Interviewer: The target is PhoP, the alkaline phosphatase synthesis transcriptional regulatory protein from Lentilactobacillus: MRRYEKNDTPNQTAPVPGKNGDIETTGPFTIDHKQYKVSVSGRNLKLTPKEFELMQYLVGHENQVLSRDQLLQGVWGFDYSGQSRMVDIQIAHLREKIEPDPKTPKYLKTIRGFGYEFSTGDDDAE

The starting minibinder is: PHFSPKQRKYYILIAAEAIFDVMEEQGENPDINDVVRKAGEVASKLLKRTVIIDEKEFKRIFLALAKELGVTLDPNNPKDLARLAELLLNQ

Backbone model:
């Protein structure tokens, strides 16, 4: 992961500590790519390795709708077009950890018929 | 005695997707016959040709994955089918 700090990210409000390439921030989230750690609003999350990989991939494609096939390929490395159940389950697991209310997700939304999208736009004013 | 990296991903996808798809309707007690049928469907989509997986082949895949993960599971036990799928989710 490369340097982030002072990148042209209009919604980013917090500086990234350290050498920049290891630490990335978006909205309330801070991702430490080297230490495999994520926090939301300063609260450290306890993610499994696969949950971290999924979060990392979603943040790297922020504001993009990703299909289940794209997520399966990007996070698990499979070229499979069968509407993966594994992806759906891991999205639900990640929501339990990052969303204030997993049943009404704020950051990790289902785009019905297309896939999933990670966005922090609503928290940029903070 | 080990899977090639490609075989491993292949078997993980076939087993996990088949079991989880059946579990969507049957919960934590997926029926082995439905799982086996679904495994053939997943394999066919993955390989882009008709693939038939019978019960013997599925159980062989199941046991090989369980052994690689260091667990003892019984493919005739629906709860162990579900258990393997949960373990595979993080692979």
């Amino acid at each position: 992961m490369r340097r982030y700090e002072k990148n042209d990210t209009p919604n980013q409000t917090a500086p990234v500590p350290g050498k920049n390439g290891d630490i990335e921030t978006t909205g309330p989230f801070t991702i430490d790519h080297k230490q495999y750690k994520v926090s939301v609003s300063g609260r450290n999350l306890k993610l499994t390795p696969k949950e971290f990989e999924l979060m990392q991939y979603l943040v790297g494609h922020e504001n993009q709708v990703l299909s289940r096939d794209q997520l399966l390929q990007g996070v698990w490395g499979f070229d499979y077009s069968g509407q993966s159940r594994m992806v759906d389950i891991q999205i639900a697991h990640l929501r339990e950890k990052i969303e204030p209310d997993p049943k009404t997700p704020k950051y990790l939304k289902t785009i019905r018929g297309f896939g999933y999208e990670f966005s922090t736009g609503d928290d940029d004013a903070e | 005695p080990h899977f090639s990296p490609k075989q491993r991903k292949y078997y993980i996808l076939i087993a996990a997707e088949a079991i989880f798809d059946v579990m969507e309707e049957q919960g934590e007690n997926p029926d082995i016959n439905d799982v086996v049928r679904k495994a053939g469907e997943v394999a066919s989509k993955l390989l882009k040709r008709t693939v038939i997986i019978d019960e013997k082949e599925f159980k062989r895949i199941f046991l090989a994955l369980a052994k690689e993960l260091g667990v003892t599971l019984d493919p005739n036990n629906p709860k162990d089918l579900a258990r393997l799928a949960e373990l595979l989710l993080n692979q």

Where do they meet?

Designer: Binder helices 1, 2 and 4 meet the target's loop around Phe78, Tyr80 and Ser84, and the helix bearing Arg85, Met86, Ile89 and Gln90. All structures and binding outcomes here are computed, not measured. Each step makes swaps in the parent, the best binder so far.

Interviewer: What about glutamate 17 to phenylalanine, with glutamate 24 to aspartate?

Designer: Both sit in helix 1. Glu17 hydrogen-bonds to the target's Ser84 and the backbone of Arg85 and Met86, while Glu24 rests against Arg85. Computed binding goes down sharply, with no reliable pose. Phenylalanine cannot make those hydrogen bonds, though either swap could contribute.

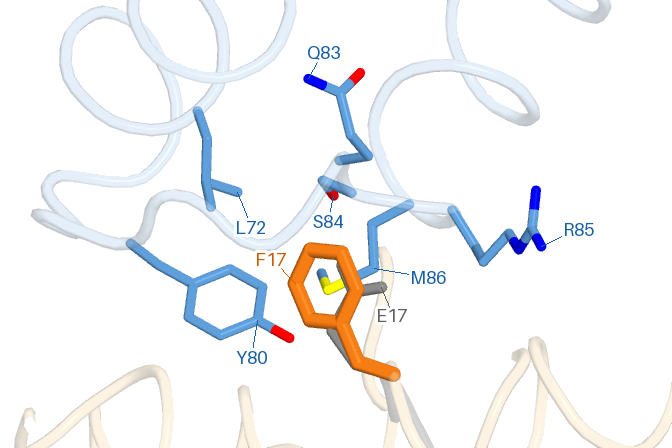
Glutamate 17 to phenylalanine on the parent's pose, with the old side chain gray, the new orange, and target residues including Ser84, Arg85 and Met86 blue. Each close-up shows one of several predicted models, with close polar atoms joined by dashes; the text counts only contacts that most of the models share.

Interviewer: And glutamate 17 to glutamine alone?

Designer: Glu17 holds that same hydrogen-bond network. The variant is predicted to bind worse, and its placement is uncertain. Glutamine keeps the shape but loses the charge, suggesting that this spot favors a carboxylate.

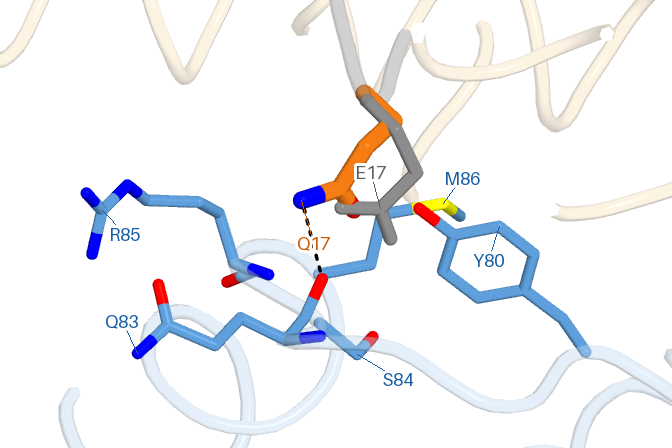
Glutamate 17 to glutamine, near target Ser84, Arg85 and Met86.

Interviewer: Alanine 16 to asparagine, with glutamate 17 to methionine?

Designer: Ala16, beside Glu17's network, touches target Met86. The pair comes out far behind in the prediction, without a dependable pose. Asparagine may be too polar there, and methionine cannot replace the carboxylate.

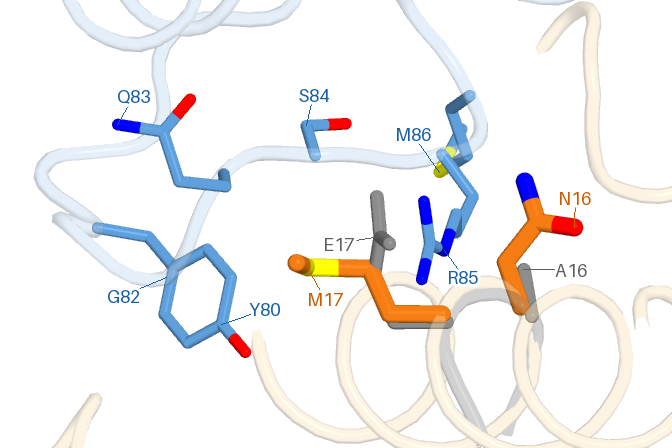
Alanine 16 to asparagine and glutamate 17 to methionine on the parent's pose, near target Ser84 and Met86.

Interviewer: Lysine 9 to arginine, with leucine 89 to alanine?

Designer: Lys9 in helix 1 touches target Phe78. Leu89 in helix 4 nestles against target Met86, Ile89 and Gln90, and its backbone hydrogen-bonds to Trp76. Predicted affinity decreases. Arg9 keeps Phe78 and bonds to Trp76's backbone, but Ala89 has only a backbone bond to target Gln90. The lost hydrophobic packing may outweigh the gains.

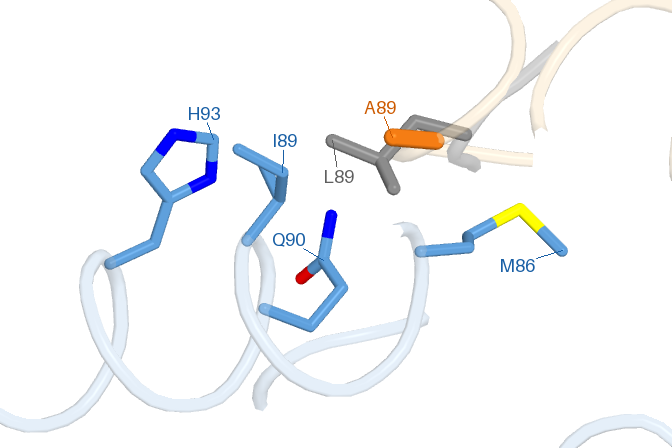
Leucine 89 to alanine, near target Met86, Ile89 and Gln90.

Interviewer: Valine 42 to aspartate, with leucine 89 to histidine?

Designer: Val42 in helix 2 contacts target Tyr80, and Leu89 covers the patch around Met86. This is far inferior by the score, with no trustworthy pose. Both swaps put polar groups into hydrophobic contacts, probably at a cost.

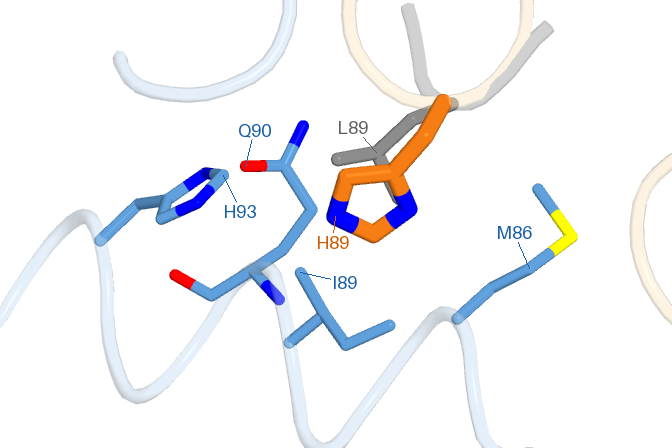
Leucine 89 to histidine on the parent's pose, near target Met86 and Ile89.

Interviewer: Suppose leucine 89 to histidine comes with glutamate 24 to glutamine?

Designer: The original residues touch the target's Met86 patch and Arg85, respectively. Computed binding goes down steeply, and the pose is unresolved. Histidine is the shared suspect, though it never appears alone.

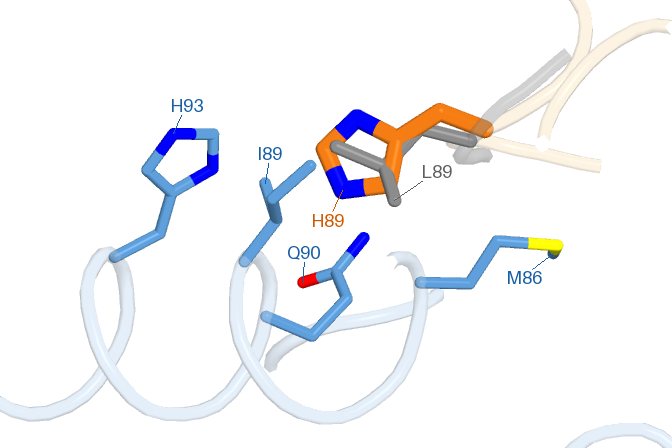
Leucine 89 to histidine, near target Met86, Ile89 and Gln90.

Interviewer: Leucine 89 to phenylalanine, with asparagine 90 to alanine?

Designer: Beside Leu89's patch, binder Asn90 hydrogen-bonds to target Gln90. The pair is predicted to bind much worse, with no convincing placement. The ring may be too bulky, and alanine gives up the bonding amide.

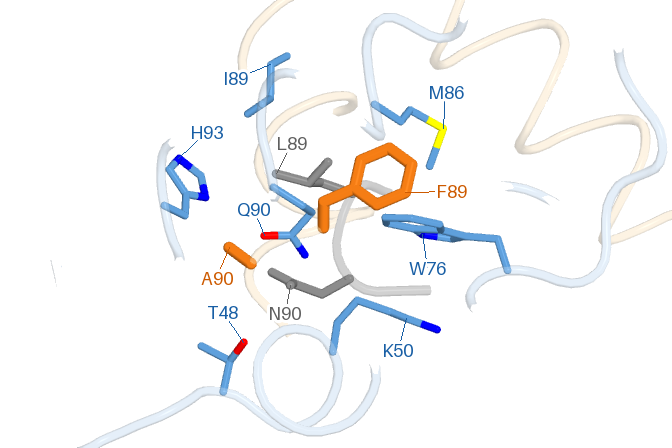
Leucine 89 to phenylalanine and asparagine 90 to alanine on the parent's pose, near target Met86 and Gln90.

Interviewer: How does glutamate 17 to valine fare?

Designer: It replaces the residue bonding to target Ser84 and the adjoining backbone. Predicted affinity decreases greatly, and no firm pose emerges. Short, nonpolar valine presumably leaves those groups without a partner.

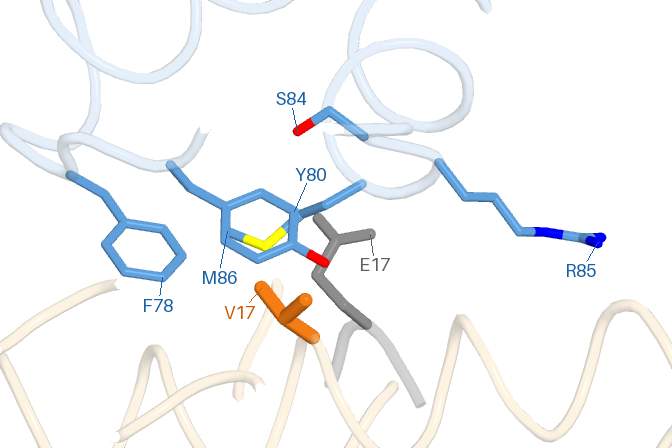
Glutamate 17 to valine, near target Ser84, Arg85 and Met86.

Interviewer: Leucine 13 to glutamate, with glutamate 17 to arginine?

Designer: Leu13 lies against target Phe78 and Tyr80, one turn from Glu17's network. The variant comes out far behind in the prediction, lacking a reliable pose. Putting charge against aromatic rings and reversing it at 17 could both hurt.

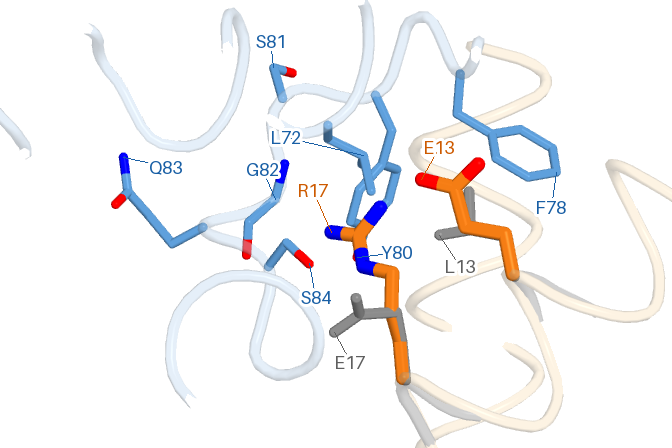
Leucine 13 to glutamate and glutamate 17 to arginine on the parent's pose, near target Phe78, Tyr80 and Ser84.

Interviewer: Phenylalanine 20 to tryptophan?

Designer: Phe20 in helix 1 spans target Arg85, Met86 and Ile89. The swap is inferior by the score. Trp20 keeps Arg85 and Ile89 but loses Met86, and binder Asn90 loses its hydrogen bond. The larger ring seems to fit less snugly.

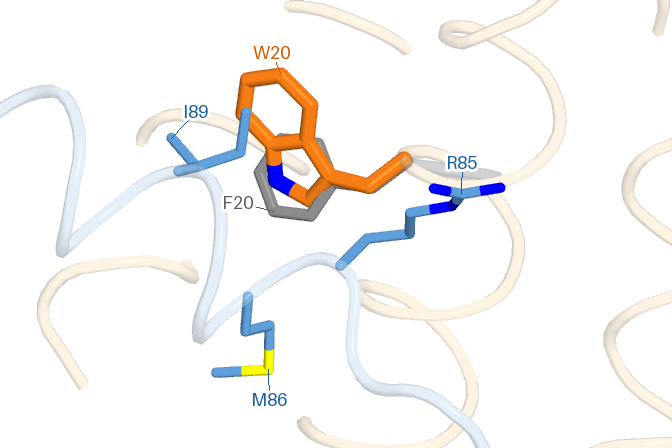
Phenylalanine 20 to tryptophan, near target Arg85, Met86 and Ile89.

Interviewer: Glutamate 17 to glycine, with leucine 89 to glutamine?

Designer: These residues supply the bonds around target Ser84 and packing around Met86. Computed binding goes down heavily, leaving the pose uncertain. Removing one side chain and making the other polar probably disrupts both contacts.

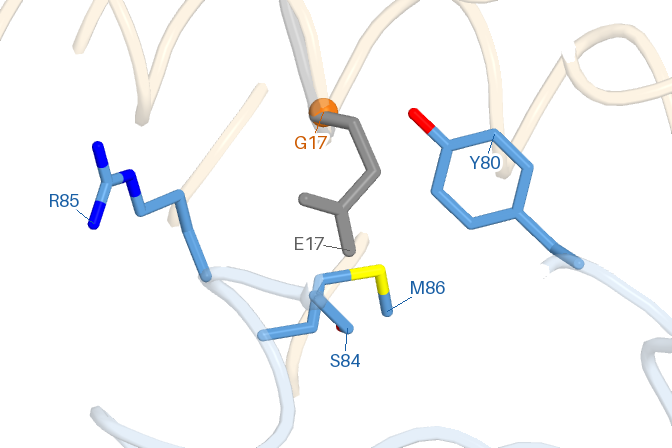
Glutamate 17 to glycine on the parent's pose, near target Ser84, Arg85 and Met86.

Interviewer: Lysine 9 to glutamate, with asparagine 90 to glutamine?

Designer: Lys9 touches target Phe78, and Asn90 bonds to target Gln90. Predicted affinity increases, so this becomes the parent. Glu9 keeps Phe78 and adds a hydrogen bond to Asp79's backbone, while the longer binder Gln90 reaches target Thr48. Either new bond could explain the gain.

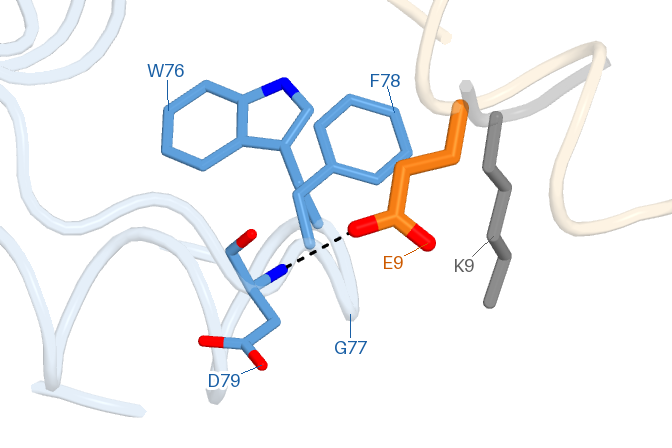
Lysine 9 to glutamate, near target Phe78 and Asp79.

Interviewer: Alanine 16 to valine, with phenylalanine 20 to tyrosine?

Designer: Both touch target Met86, and Phe20 also meets Arg85 and Ile89. The pair is predicted to bind worse. Val16 keeps Met86, but Tyr20 loses it, as tryptophan does, and Glu9's bond to Asp79 disappears. Extra bulk may shift helix 1.

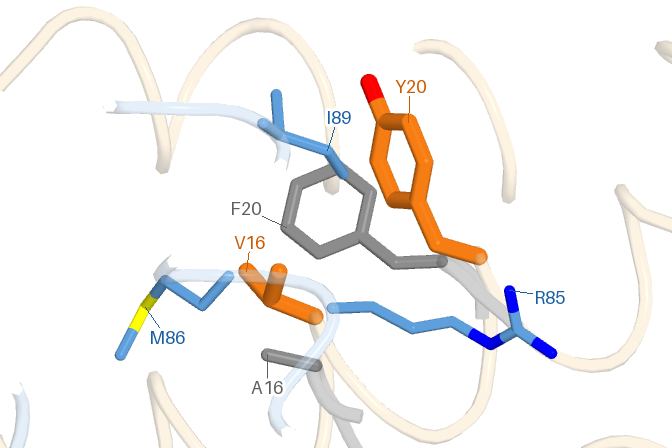
Alanine 16 to valine and phenylalanine 20 to tyrosine, near target Arg85, Met86 and Ile89.

Interviewer: Leucine 88 to isoleucine?

Designer: Leu88 in helix 4 only grazes target Met86. The swap is far inferior by the score. Ile88 makes no lasting target contact, and neighboring Leu89 loses its backbone bond to Trp76. Branching close to the backbone may distort the helix end.

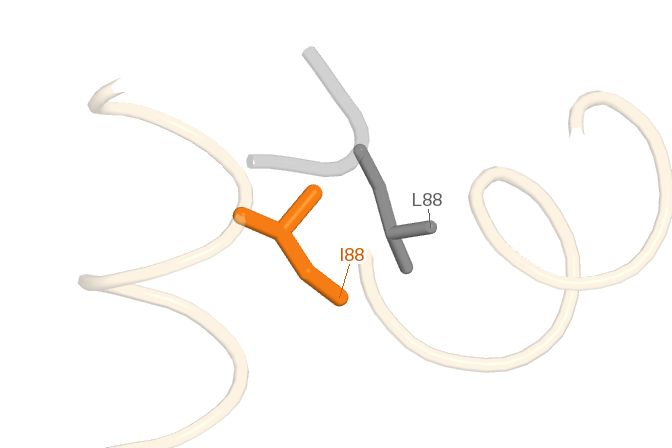
Leucine 88 to isoleucine, with no target residue near enough to draw.

Interviewer: Proline 1 to methionine, with glutamate 24 to isoleucine?

Designer: Pro1, in a loop, has no stable target contact, and Glu24 now just brushes Arg85. Computed binding goes up, and both swaps carry forward. Met1 stays off the interface, Ile24 settles against Arg85, and binder Lys45 touches Tyr80. Isoleucine plausibly suits arginine's hydrocarbon stem, though its effect isn't isolated.

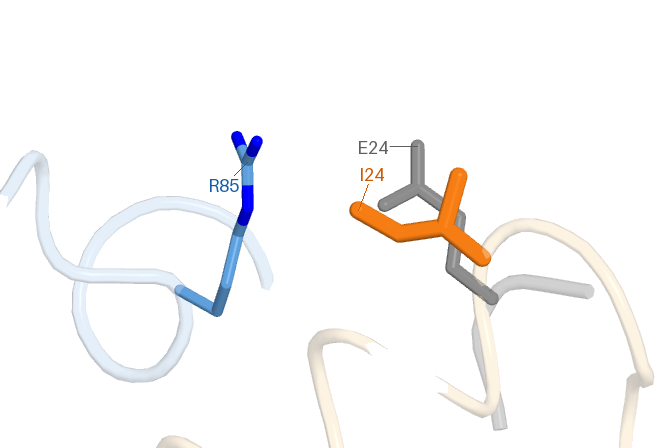
Glutamate 24 to isoleucine, near target Arg85.

Interviewer: Leucine 46 to tyrosine?

Designer: Leu46 in helix 2 leans on target Tyr80. The variant comes out ahead in the prediction and becomes the parent. Tyr46 keeps that contact while binder Lys45 loses it. An aromatic partner may suit Tyr80, but the contacts alone don't explain the gain.

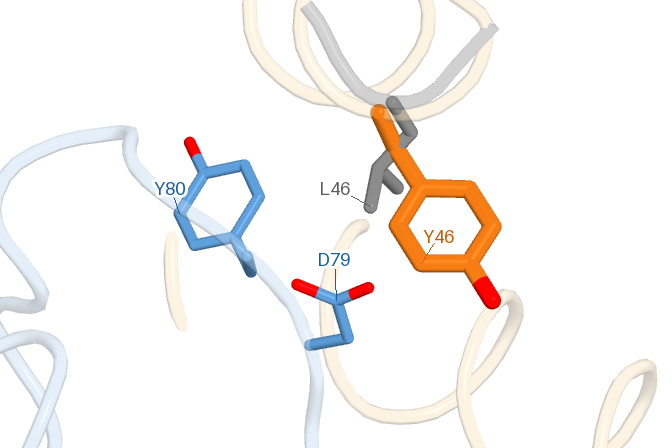
Leucine 46 to tyrosine, near target Asp79 and Tyr80.

Interviewer: Valine 42 to isoleucine, with glutamine 90 to histidine?

Designer: Val42 touches target Tyr80, and binder Gln90 now bonds to target Thr48 and Gln90. Predicted affinity decreases sharply. Ile42 keeps Tyr80, though binder Glu17 no longer touches that ring. His90 meets Thr48 but makes neither hydrogen bond, a likely cost, although isoleucine may contribute.

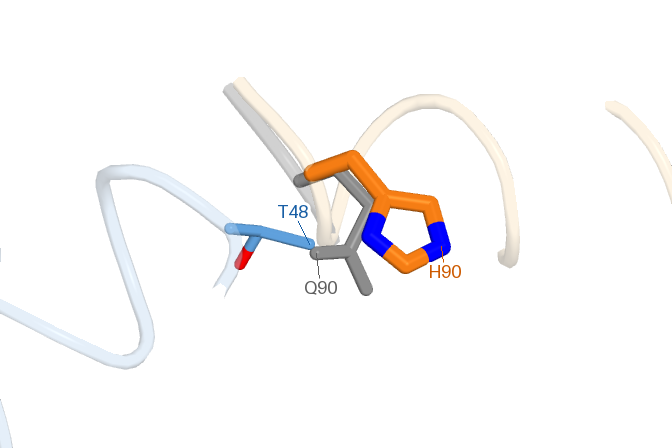
Glutamine 90 to histidine, with the old binder overlaid on the new pose, near target Thr48.

Interviewer: And leucine 89 to phenylalanine alone?

Designer: Leu89 packs against target Met86, Ile89 and Gln90, with backbone bonds to Trp76 and Gln90. The variant is predicted to bind far worse, with no dependable pose. Hydrophobicity alone is apparently insufficient, and leucine's shape matters.

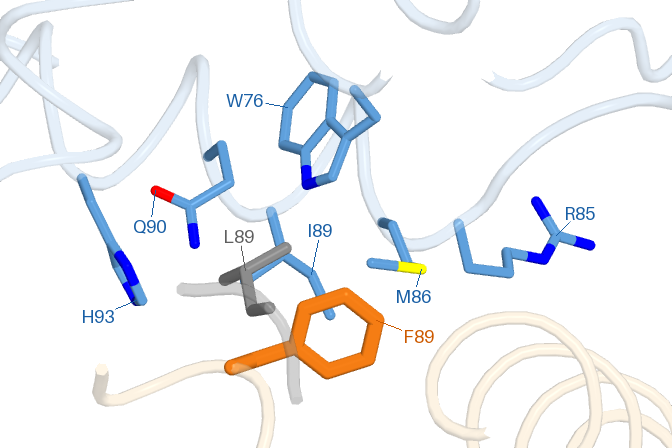
Leucine 89 to phenylalanine, near target Trp76, Met86, Ile89 and Gln90.

Interviewer: Which design is best overall?

Designer: The one carrying Met1, Glu9, Ile24, Tyr46 and Gln90, which has a confident modelled interface and is predicted to bind far better than the start: MHFSPKQREYYILIAAEAIFDVMIEQGENPDINDVVRKAGEVASKYLKRTVIIDEKEFKRIFLALAKELGVTLDPNNPKDLARLAELLLQQ

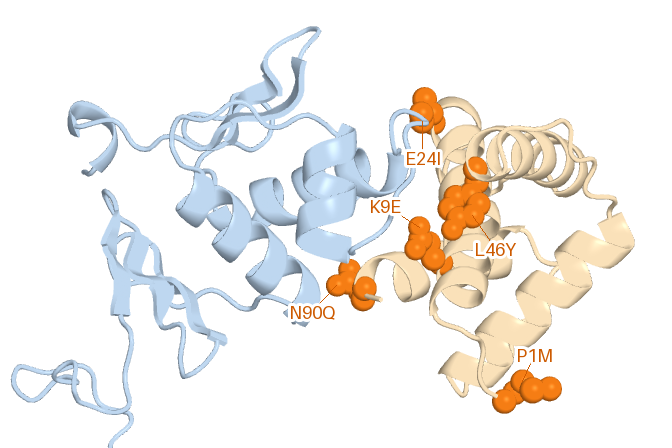
The final complex, with the target pale blue, the binder pale orange and changed side chains as orange spheres.

Interviewer: What does this target want from a binder?

Designer: The predictions favor glutamate at 17 for target Ser84 and the adjoining backbone, and leucine at 89 and phenylalanine at 20 for the Met86 and Ile89 patch. Leucine at 88 seems to support that arrangement. Binder Ile12, Leu13, Val42 and Tyr46 give hydrophobic cover to target Phe78 or Tyr80, small Ala16 meets Met86, and Asp21 forms a salt bridge with Arg85.

Around the edge, they favor Glu9 by target Asp79's backbone, Ile24 against Arg85 and glutamine at 90 reaching Thr48, though each arrives in a paired swap. They argue against losing the carboxylate at 17, enlarging the ring at 20, putting isoleucine at 88, or making 89 smaller, polar or aromatic.